Side-chain swaps in an antibody Fv designed against a HicB-like antitoxin

The target is a HicB-like antitoxin of toxin-antitoxin system domain-containing protein.

Target sequence: MRFTAVVTKEGQWYVAKTVEVEIASQGKTIEEALANLKEALELYFEGEPLPEALPEHVIATVEVAI

Starting Fv, numbered sequentially along each chain: VH: QVQLQESGGDLVKPGGSLRLSCAASGFTDGFYSLNWVRQAPGKGLEWLSSIDSRTGRKNYADSVKGRFTISRDNAKNSLYLQMNSLRAEDTAVYYCARTPGPGFFDEDSHYWGQGTLVTVSS VL: QSALTQPPSASGSPGQSVTISCTGTSSDVDDDFSASWYQQHPGKAPKLMIYEDSNRPSGVPDRFSGSKSGNTASLTVSGLQAEDEADYFCSSYLTQYIQVFGGGTKLTVL

Co-folded model of the target and the binder:
């Protein structure tokens, strides 16, 4: 099963957060943050029912004049 | 507002066991840790253990790893610390605390209980 | 000792300023740790005074300020008042999971 992750740098931490579920983890690099997010998701679903289907996601950007 | 209240502190003999509880009122959703922190008499604060709010990942300081077990009951909004093989150096006031996770900075997301005293002595 | 080092004591007279330091002493905290500061009066739980090096929670007077330069964080208490006499602890994450406190600084108001 595949999840969509957004990675944001917050101070000294790269914070990786999934779109499909409210799970996050952190690392000092993007690669570390994603590896830790994988571990966090695996742990979360040990205690929770697996989702039957994940919504389809499209990653896009929108430019606005502000 | 979140309030935390510890209980279960007692006098125990070395080698004994004790279970601490922390009752919360008004837990909210978020990316935070629930923590146990202790303070020996006249000493500083020592972080002991945490559990992640979302995943339930458990973390321990080396000083207590293997002897202490953190757990929670989400239905009861309660946090626990099972302490085994107690030693005199475990004598302290034990606090439960909620802190935000790294990178999730929230100005008002730090909450502390008032502490419960554990005394380990013959 | 802790990976965060604080002086054991500090003092000042009412109305003066006092600065308390917190220095990272291991490779895990050397360059870019993010400091929180707690105040603790005797017999009371710690109270958060500063987070993310320099941010004050609501209800903390602006005479408490925080800063960081390199591997040293600082808490400055200006306009010192008698009620500021307390223990002060810095704190940070060593890893995304493991937290640490400094040894604490006892602030005396003369």
């Amino acid at each position: 099963m595949r999840f969509t992750a957004v990675v944001t740098k917050e101070g000294q931490w790269y914070v990786a957060k999934t779109v499909e579920v409210e799970i996050a983890s952190q690392g000092k690099t993007i690669e570390e943050a994603l590896a830790n997010l994988k571990e966090a998701l695996e742990l979360y679903f040990e205690g929770e029912p697996l989702p039957e289907a994940l919504p389809e996601h499209v990653i896009a950007t929108v430019e606005v004049a502000i | 507002q979140v309030q935390l209240q510890e209980s279960g502190g007692d006098l125990v003999k070395p080698g004994g066991s004790l279970r601490l509880s922390c009752a919360a009122s008004g837990f909210t959703d978020g990316f935070y840790s629930l923590n146990w922190v202790r303070q020996a008499p006249g000493k500083g604060l020592e972080w002991l253990s945490s559990i992640d709010s979302r995943t339930g990942r458990k973390n321990y300081a080396d000083s207590v790893k293997g002897r202490f077990t953190i757990s929670r009951d989400n239905a009861k909004n309660s946090l626990y610390l099972q302490m085994n093989s107690l030693r005199a150096e475990d004598t302290a006031v034990y606090y439960c605390a909620r802190t935000p996770g790294p990178g999730f900075f929230d100005e008002d997301s730090h909450y502390w209980g008032q502490g419960t005293l554990v005394t380990v002595s013959s | 000792q802790s990976a965060l080092t604080q002086p054991p004591s500090a003092s000042g007279s009412p109305g003066q300023s006092v600065t308390i330091s917190c220095t990272g002493t291991s490779s895990d905290v050397d360059d870019d740790f993010s400091a929180s500061w707690y105040q603790q009066h005797p017999g009371k739980a710690p109270k958060l005074m500063i987070y993310e090096d320099s941010n004050r929670p609501s209800g903390v007077p602006d005479r408490f300020s925080g800063s960081k330069s390199g591997n040293t964080a600082s808490l400055t208490v200006s306009g010192l008042q008698a009620e500021d006499e307390a223990d002060y602890f810095c704190s940070s994450y060593l890893t995304q999971y493991i937290q640490v406190f400094g040894g604490g600084t006892k602030l005396t108001v003369l």

Nothing here is measured; all structures and outcomes are computed predictions.

With the starting Fv as the template, the design to beat, what do heavy-chain Thr55Ala and light-chain Asp32Asn and Phe33Tyr do? Thr55, in CDR-H2, rests against target Ile23, Ala40 and Leu43. In CDR-L1, Asp32 lies against target Gln12 and makes a backbone hydrogen bond to it, while Phe33 only grazes it.

Prediction: The step is predicted to weaken binding and is dropped. Both new light-chain residues form backbone hydrogen bonds to target Gln12, but Ala55 reaches only target Ala40, and heavy-chain Arg57 trades its salt bridge with target Glu39 for a hydrogen bond to target Ser25. Alanine may cover too little of the nonpolar patch under Thr55.

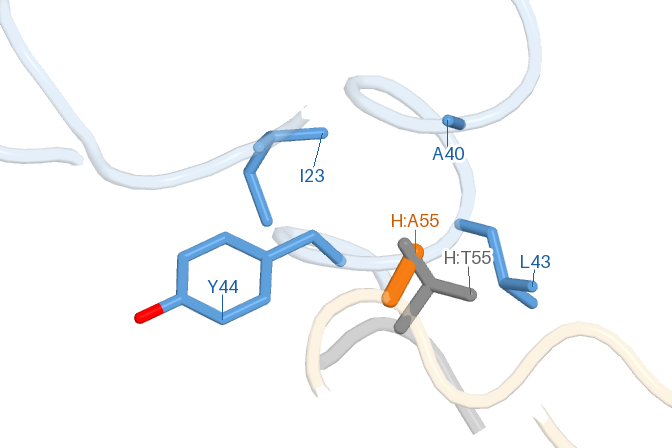
Heavy-chain Thr55Ala, with the old side chain gray, the new one orange, and target Ile23, Ala40, Leu43 and Tyr44 blue. Only one of the repeated predictions is pictured each time, with dashes for its possible hydrogen bonds; a bond that most other predictions lack is treated as absent in the text.

What about heavy-chain Arg57Asn and Pro102His with light-chain Thr95Val? Arg57, in CDR-H2, pairs with target Glu39 and leans on target Leu43. Pro102, in CDR-H3, sits against target Trp13 and Gln26, with a backbone hydrogen bond to the latter. Thr95, in CDR-L3, skims target Trp13.

Prediction: Binding is predicted to weaken greatly. No reliable pose emerges, so any explanation is tentative, but neutral asparagine cannot form a salt bridge and histidine lacks proline's rigidity.

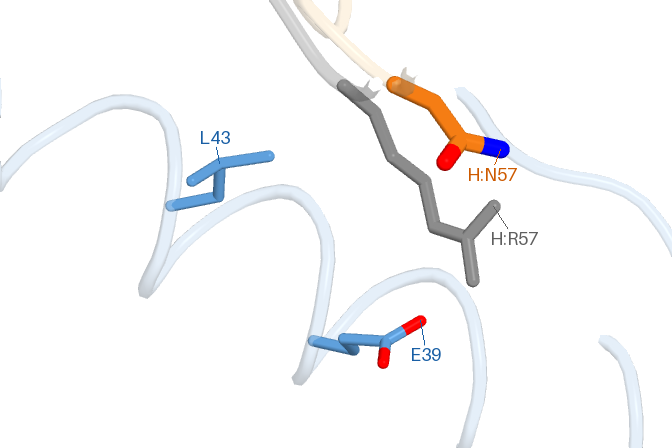
Heavy-chain Arg57Asn, overlaid on the template's pose, beside target Glu39 and Leu43.

How do heavy-chain Thr55Phe and Gly103Lys fare? Thr55 covers the nonpolar patch, and Gly103, in CDR-H3, lightly brushes target Glu10 and Val15.

Prediction: The pair is predicted to be very harmful, and the Fv cannot be placed with confidence. Both swaps add bulk, so crowding is a possible cause.

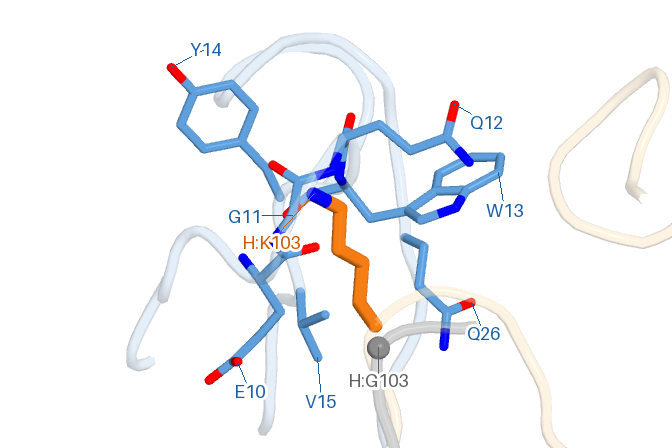
Heavy-chain Gly103Lys, overlaid on the template's pose, near target Glu10, Trp13, Val15 and Gln26.

What comes of heavy-chain Arg54His with light-chain Asp32Ser? Arg54, in CDR-H2, just reaches target Glu22, Ile23 and Tyr44, while Asp32 holds target Gln12.

Prediction: The step is predicted to be harmless, with binding about unchanged, and the template stays. His54 settles against target Glu22, and Ser32 makes its backbone hydrogen bond to target Lys28. Light-chain Tyr93 meets target Trp13, and light-chain Gln96 hydrogen-bonds to target Asn36. These gains may merely offset the lost hold on target Gln12.

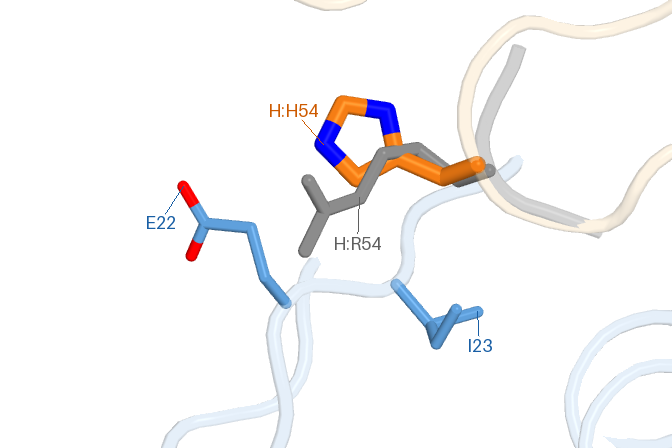
Heavy-chain Arg54His beside target Glu22 and Ile23.

What if heavy-chain Thr55Ser accompanies heavy-chain Pro102Phe? Thr55 touches target Ile23, Ala40 and Leu43, and Pro102 touches target Trp13 and Gln26.

Prediction: Together they are predicted to weaken binding sharply, leaving no dependable pose. Serine lacks threonine's nonpolar methyl group, and phenylalanine may not fit where proline does.

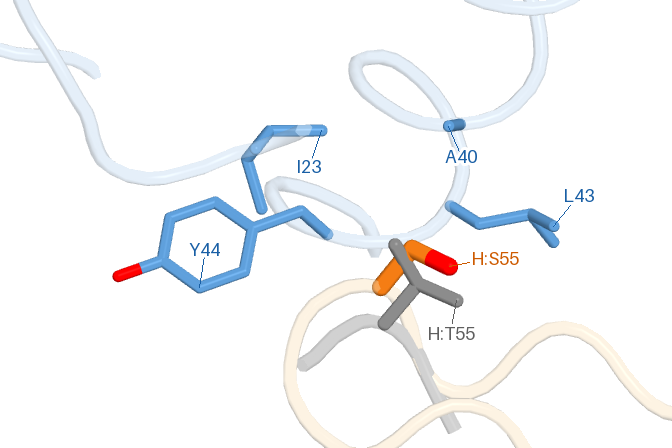
Heavy-chain Thr55Ser with target Ile23, Ala40, Leu43 and Tyr44.

What do light-chain Phe33Tyr and Gln96Tyr do? Phe33 grazes target Gln12, and Gln96, in CDR-L3, lies against target Trp13 and Gln26.

Prediction: This step is predicted to be very harmful, and the pose is too uncertain to read. An earlier variant with Phe33Tyr keeps its pose, which casts suspicion on the bulky ring at position 96 without proving it responsible.

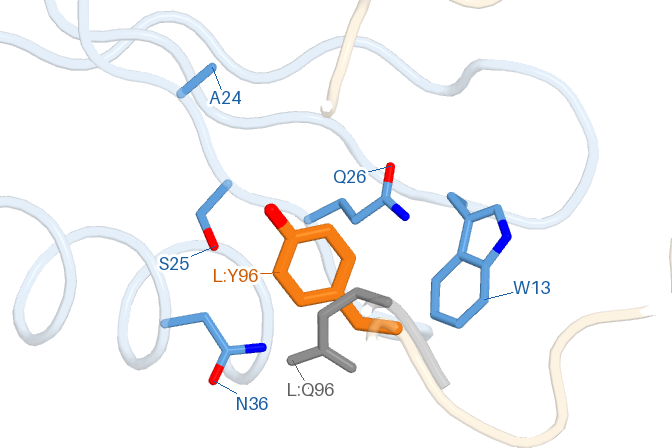
Light-chain Gln96Tyr among target Trp13, Gln26 and Asn36.

What follows from heavy-chain Ser109Asn and light-chain Ser34Glu? Ser109, in CDR-H3, has no lasting contact with the target, and Ser34, in CDR-L1, hardly reaches target Gln12.

Prediction: The pair is predicted to strengthen binding, and both swaps enter the template. Asn109 still makes no steady contact, but Glu34 lies along target Gln12 and hydrogen-bonds to its backbone. Light-chain Asp32, Tyr93 and Gln96 also gain contacts with target Lys28, Trp13 and Asn36, respectively. Glutamate's longer reach is a plausible reason, though neither swap is tested alone.

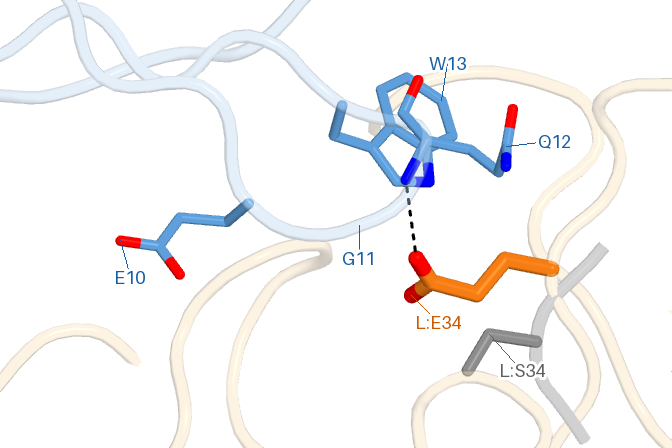
Light-chain Ser34Glu beside target Glu10, Gly11, Gln12 and Trp13.

How does this template respond to heavy-chain Gly103Arg with light-chain Asp32Ser and Tyr93Phe? Gly103 brushes target Glu10, Trp13 and Val15. Asp32 now has a salt bridge and a backbone hydrogen bond with target Lys28, and Tyr93, in CDR-L3, rests on target Trp13.

Prediction: Binding is predicted to weaken greatly. Arg103 gains contacts with target Glu10, Trp13, Val15 and Gln26, and Phe93 stays on target Trp13. However, Ser32 lacks the salt bridge, heavy-chain Thr55 leaves target Ile23 and Leu43, and heavy-chain Pro102 loses its hydrogen bond. Making room for arginine may displace contacts worth more than those it adds.

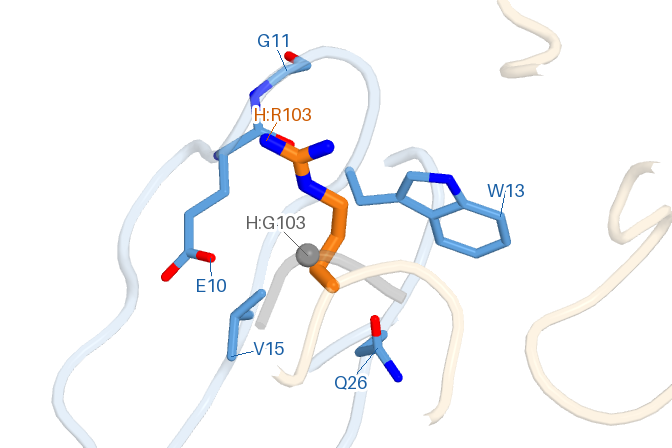
Heavy-chain Gly103Arg with target Glu10, Trp13, Val15 and Gln26.

What happens with light-chain Val29Ile and Glu34Ser? Val29, in CDR-L1, does not consistently touch the target, while Glu34 hydrogen-bonds to the backbone of target Gln12.

Prediction: These swaps are predicted to be very harmful, and no trustworthy pose results. Serine probably gives up that bond, but the starting Fv finds a pose with serine here, so Ile29 may also disturb the loop.

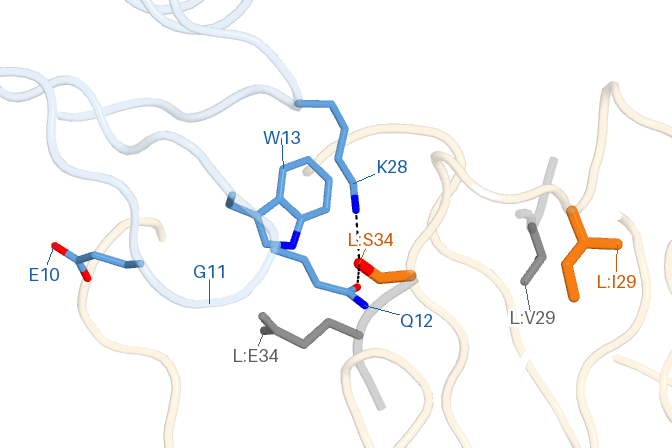
Light-chain Glu34Ser and Val29Ile near target Gln12, Trp13 and Lys28.

Where do heavy-chain Arg54Asn and Pro102Leu with light-chain Asp32Tyr lead? Arg54 skims target Glu22, Ile23 and Tyr44, Pro102 fits against target Trp13 and Gln26, and Asp32 pairs with target Lys28.

Prediction: The three are predicted to weaken binding markedly, and the Fv finds no convincing position. Tyrosine cannot keep the salt bridge, and leucine may reshape CDR-H3.

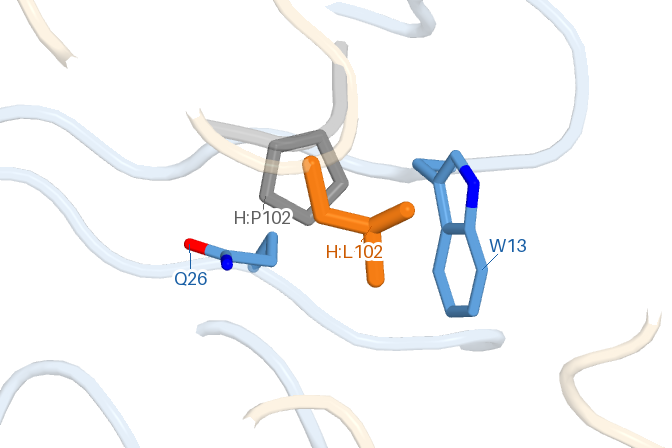
Heavy-chain Pro102Leu beside target Trp13 and Gln26.

What does light-chain Val29Ile do alongside light-chain Glu34Asp? Val29 has no lasting target contact, and Glu34 holds target Gln12. Aspartate keeps the charge but is one carbon shorter.

Prediction: The step is predicted to weaken binding severely, with the pose unresolved. Charge without reach may not suffice, although Val29Ile could explain both this result and the one with Glu34Ser.

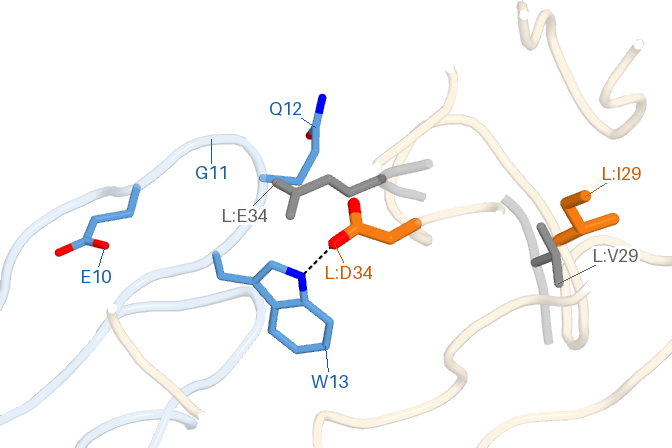
Light-chain Glu34Asp and Val29Ile near target Glu10, Gly11, Gln12 and Trp13.

How do heavy-chain Phe31Tyr, Thr55Val and Phe104Ile fare? Phe31, in CDR-H1, spreads over target Lys17, Glu22, Ile23 and Ala24. Thr55 covers its nonpolar patch, and Phe104, in CDR-H3, lies on target Val15 and Ala24.

Prediction: The combination is predicted to be harmful. Tyr31 keeps only target Ala24, Val55 shifts to target Tyr44, and Ile104 keeps only target Val15. Light-chain hydrogen bonds to target Lys28 and Asn36 disappear. These losses probably outweigh the gains, which include a salt bridge from heavy-chain Arg54 to target Glu22.

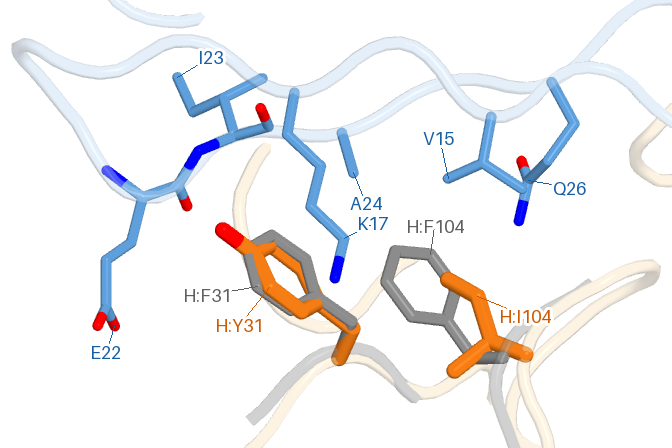
Heavy-chain Phe31Tyr and Phe104Ile with target Val15, Lys17, Glu22, Ile23 and Ala24.

What about heavy-chain Pro102His with light-chain Asp32Ser and Tyr93Phe? Pro102 and Tyr93 both touch target Trp13, Pro102 also holds target Gln26, and Asp32 pairs with target Lys28.

Prediction: Binding is predicted to weaken sharply. His102 hydrogen-bonds to target Gln26 but leaves target Trp13, which Phe93 only grazes, and Ser32 keeps just the backbone bond. Heavy-chain Phe31, Thr55 and Phe104 each lose a contact, while heavy-chain Arg54 and Gly103 gain some. A looser grip around the tryptophan may be part of the cost.

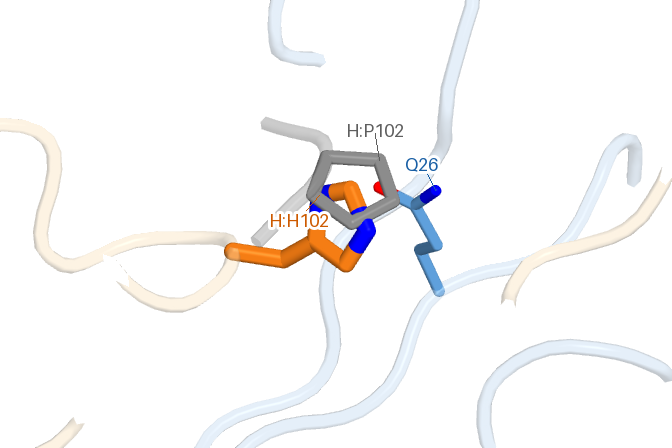
Heavy-chain Pro102His beside target Gln26, with the template overlaid on the variant's pose.

What comes of heavy-chain Arg54Lys, Gly101Leu and Phe104Ile? Arg54 just reaches target Glu22, Ile23 and Tyr44. Gly101, in CDR-H3, brushes target Gln26, and Phe104 covers target Val15 and Ala24.

Prediction: The step is predicted to be helpful, and all three swaps join the template. Lys54 and Leu101 keep the same faint contacts, Ile104 rests on target Val15 alone, and light-chain Glu34 now also meets target Trp13. The contacts do not clearly explain the gain; replacing a flexible glycine might steady the loop.

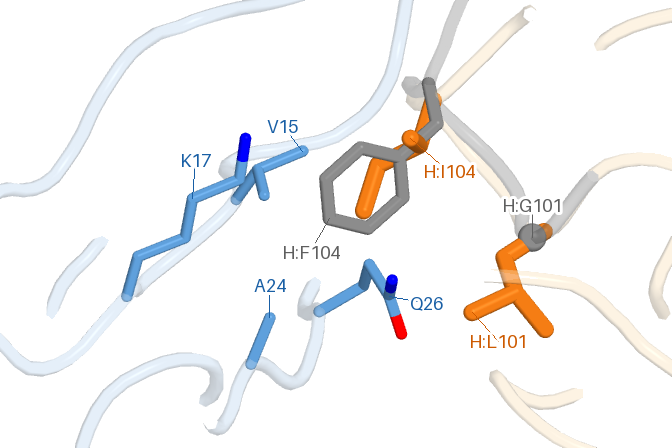
Heavy-chain Phe104Ile and Gly101Leu near target Val15, Lys17, Ala24 and Gln26.

How does this template take heavy-chain Pro102Leu with light-chain Phe33Val and Thr95Ser? Pro102 still holds target Trp13 and Gln26, Phe33 grazes target Gln12 and Lys28, and Thr95 skims target Trp13.

Prediction: These swaps are predicted to be very harmful, with no reliable pose. Pro102 has the most contact to lose, so its replacement is the likeliest cause.

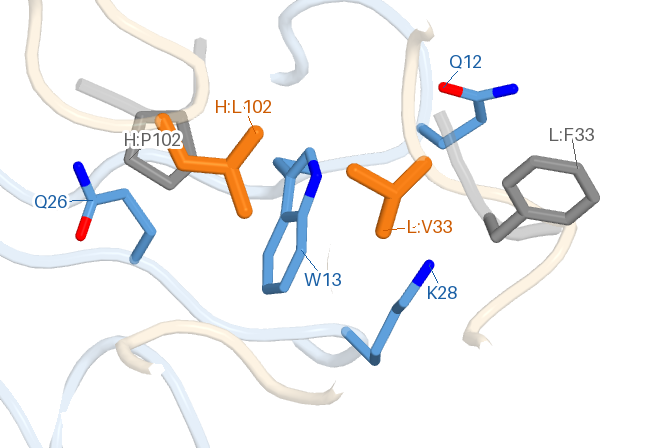
Heavy-chain Pro102Leu and light-chain Phe33Val with target Gln12, Trp13, Gln26 and Lys28.

What if heavy-chain Pro102Phe accompanies light-chain Glu34Met? Both old residues touch target Trp13, with Pro102 hydrogen-bonded to target Gln26 and Glu34 to the backbone of target Gln12.

Prediction: The pair is predicted to weaken binding greatly, and the placement is uncertain. Methionine is a poor hydrogen-bond partner, which may compound the loss of proline.

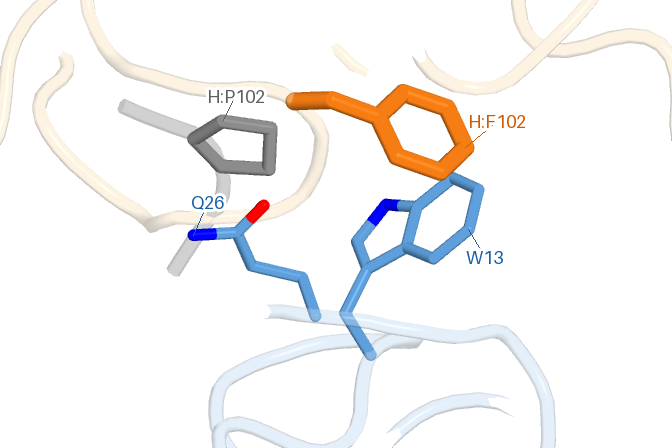
Heavy-chain Pro102Phe beside target Trp13 and Gln26.

What do heavy-chain Pro102Phe and Ile104Leu do? Pro102 sits against target Trp13 and Gln26, and Ile104 against target Val15.

Prediction: Together they are predicted to be very harmful. Leu104 stays on target Val15, and Phe102 lies along target Ala24, Ser25 and Gln26 but loses the backbone hydrogen bond and the contact with target Trp13. Light-chain Glu52 also comes close to target Glu10. The lost contacts and repulsion between these acids could both contribute.

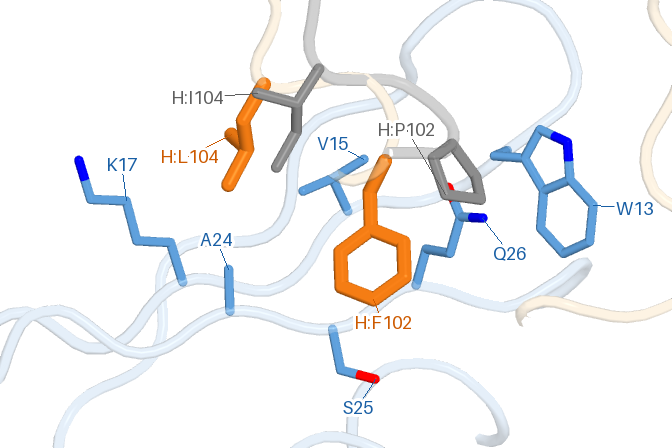
Heavy-chain Pro102Phe and Ile104Leu with target Trp13, Val15, Ala24, Ser25 and Gln26.

Which design is best overall? It carries heavy-chain Arg54Lys, Gly101Leu, Phe104Ile and Ser109Asn, plus light-chain Ser34Glu. It is predicted to bind far better than the starting Fv, with moderate confidence in the modelled interface.

Final Fv: VH: QVQLQESGGDLVKPGGSLRLSCAASGFTDGFYSLNWVRQAPGKGLEWLSSIDSKTGRKNYADSVKGRFTISRDNAKNSLYLQMNSLRAEDTAVYYCARTPLPGIFDEDNHYWGQGTLVTVSS VL: QSALTQPPSASGSPGQSVTISCTGTSSDVDDDFEASWYQQHPGKAPKLMIYEDSNRPSGVPDRFSGSKSGNTASLTVSGLQAEDEADYFCSSYLTQYIQVFGGGTKLTVL

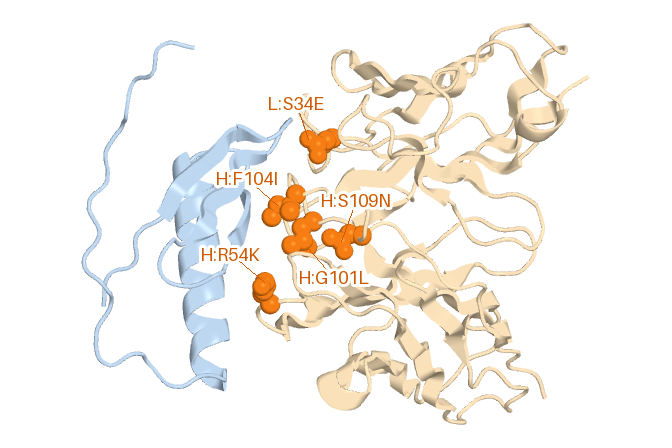
The final complex, with the target pale blue, the Fv pale orange, and side chains that differ from the start as orange spheres.

What does this target want from a binder? On the heavy chain, the predictions favor compact, rigid Pro102 against target Trp13 and Gln26, aromatic Phe31 over target Glu22, Ile23 and Ala24, and small, branched Thr55 on target Ile23, Ala40 and Leu43. Long Arg57 leans on target Leu43, and a nonpolar residue at 104 covers target Val15. On the light chain, they favor Glu34 reaching the backbone of target Gln12, acidic Asp32 beside target Lys28, aromatic Tyr93 on target Trp13, and polar Gln96 at target Gln26 and Asn36.

The predictions disfavor every step that replaces heavy-chain Pro102 or Thr55, puts a long basic residue at heavy-chain 103, or removes light-chain Glu34. Because the swaps always come in groups, these preferences remain inferences.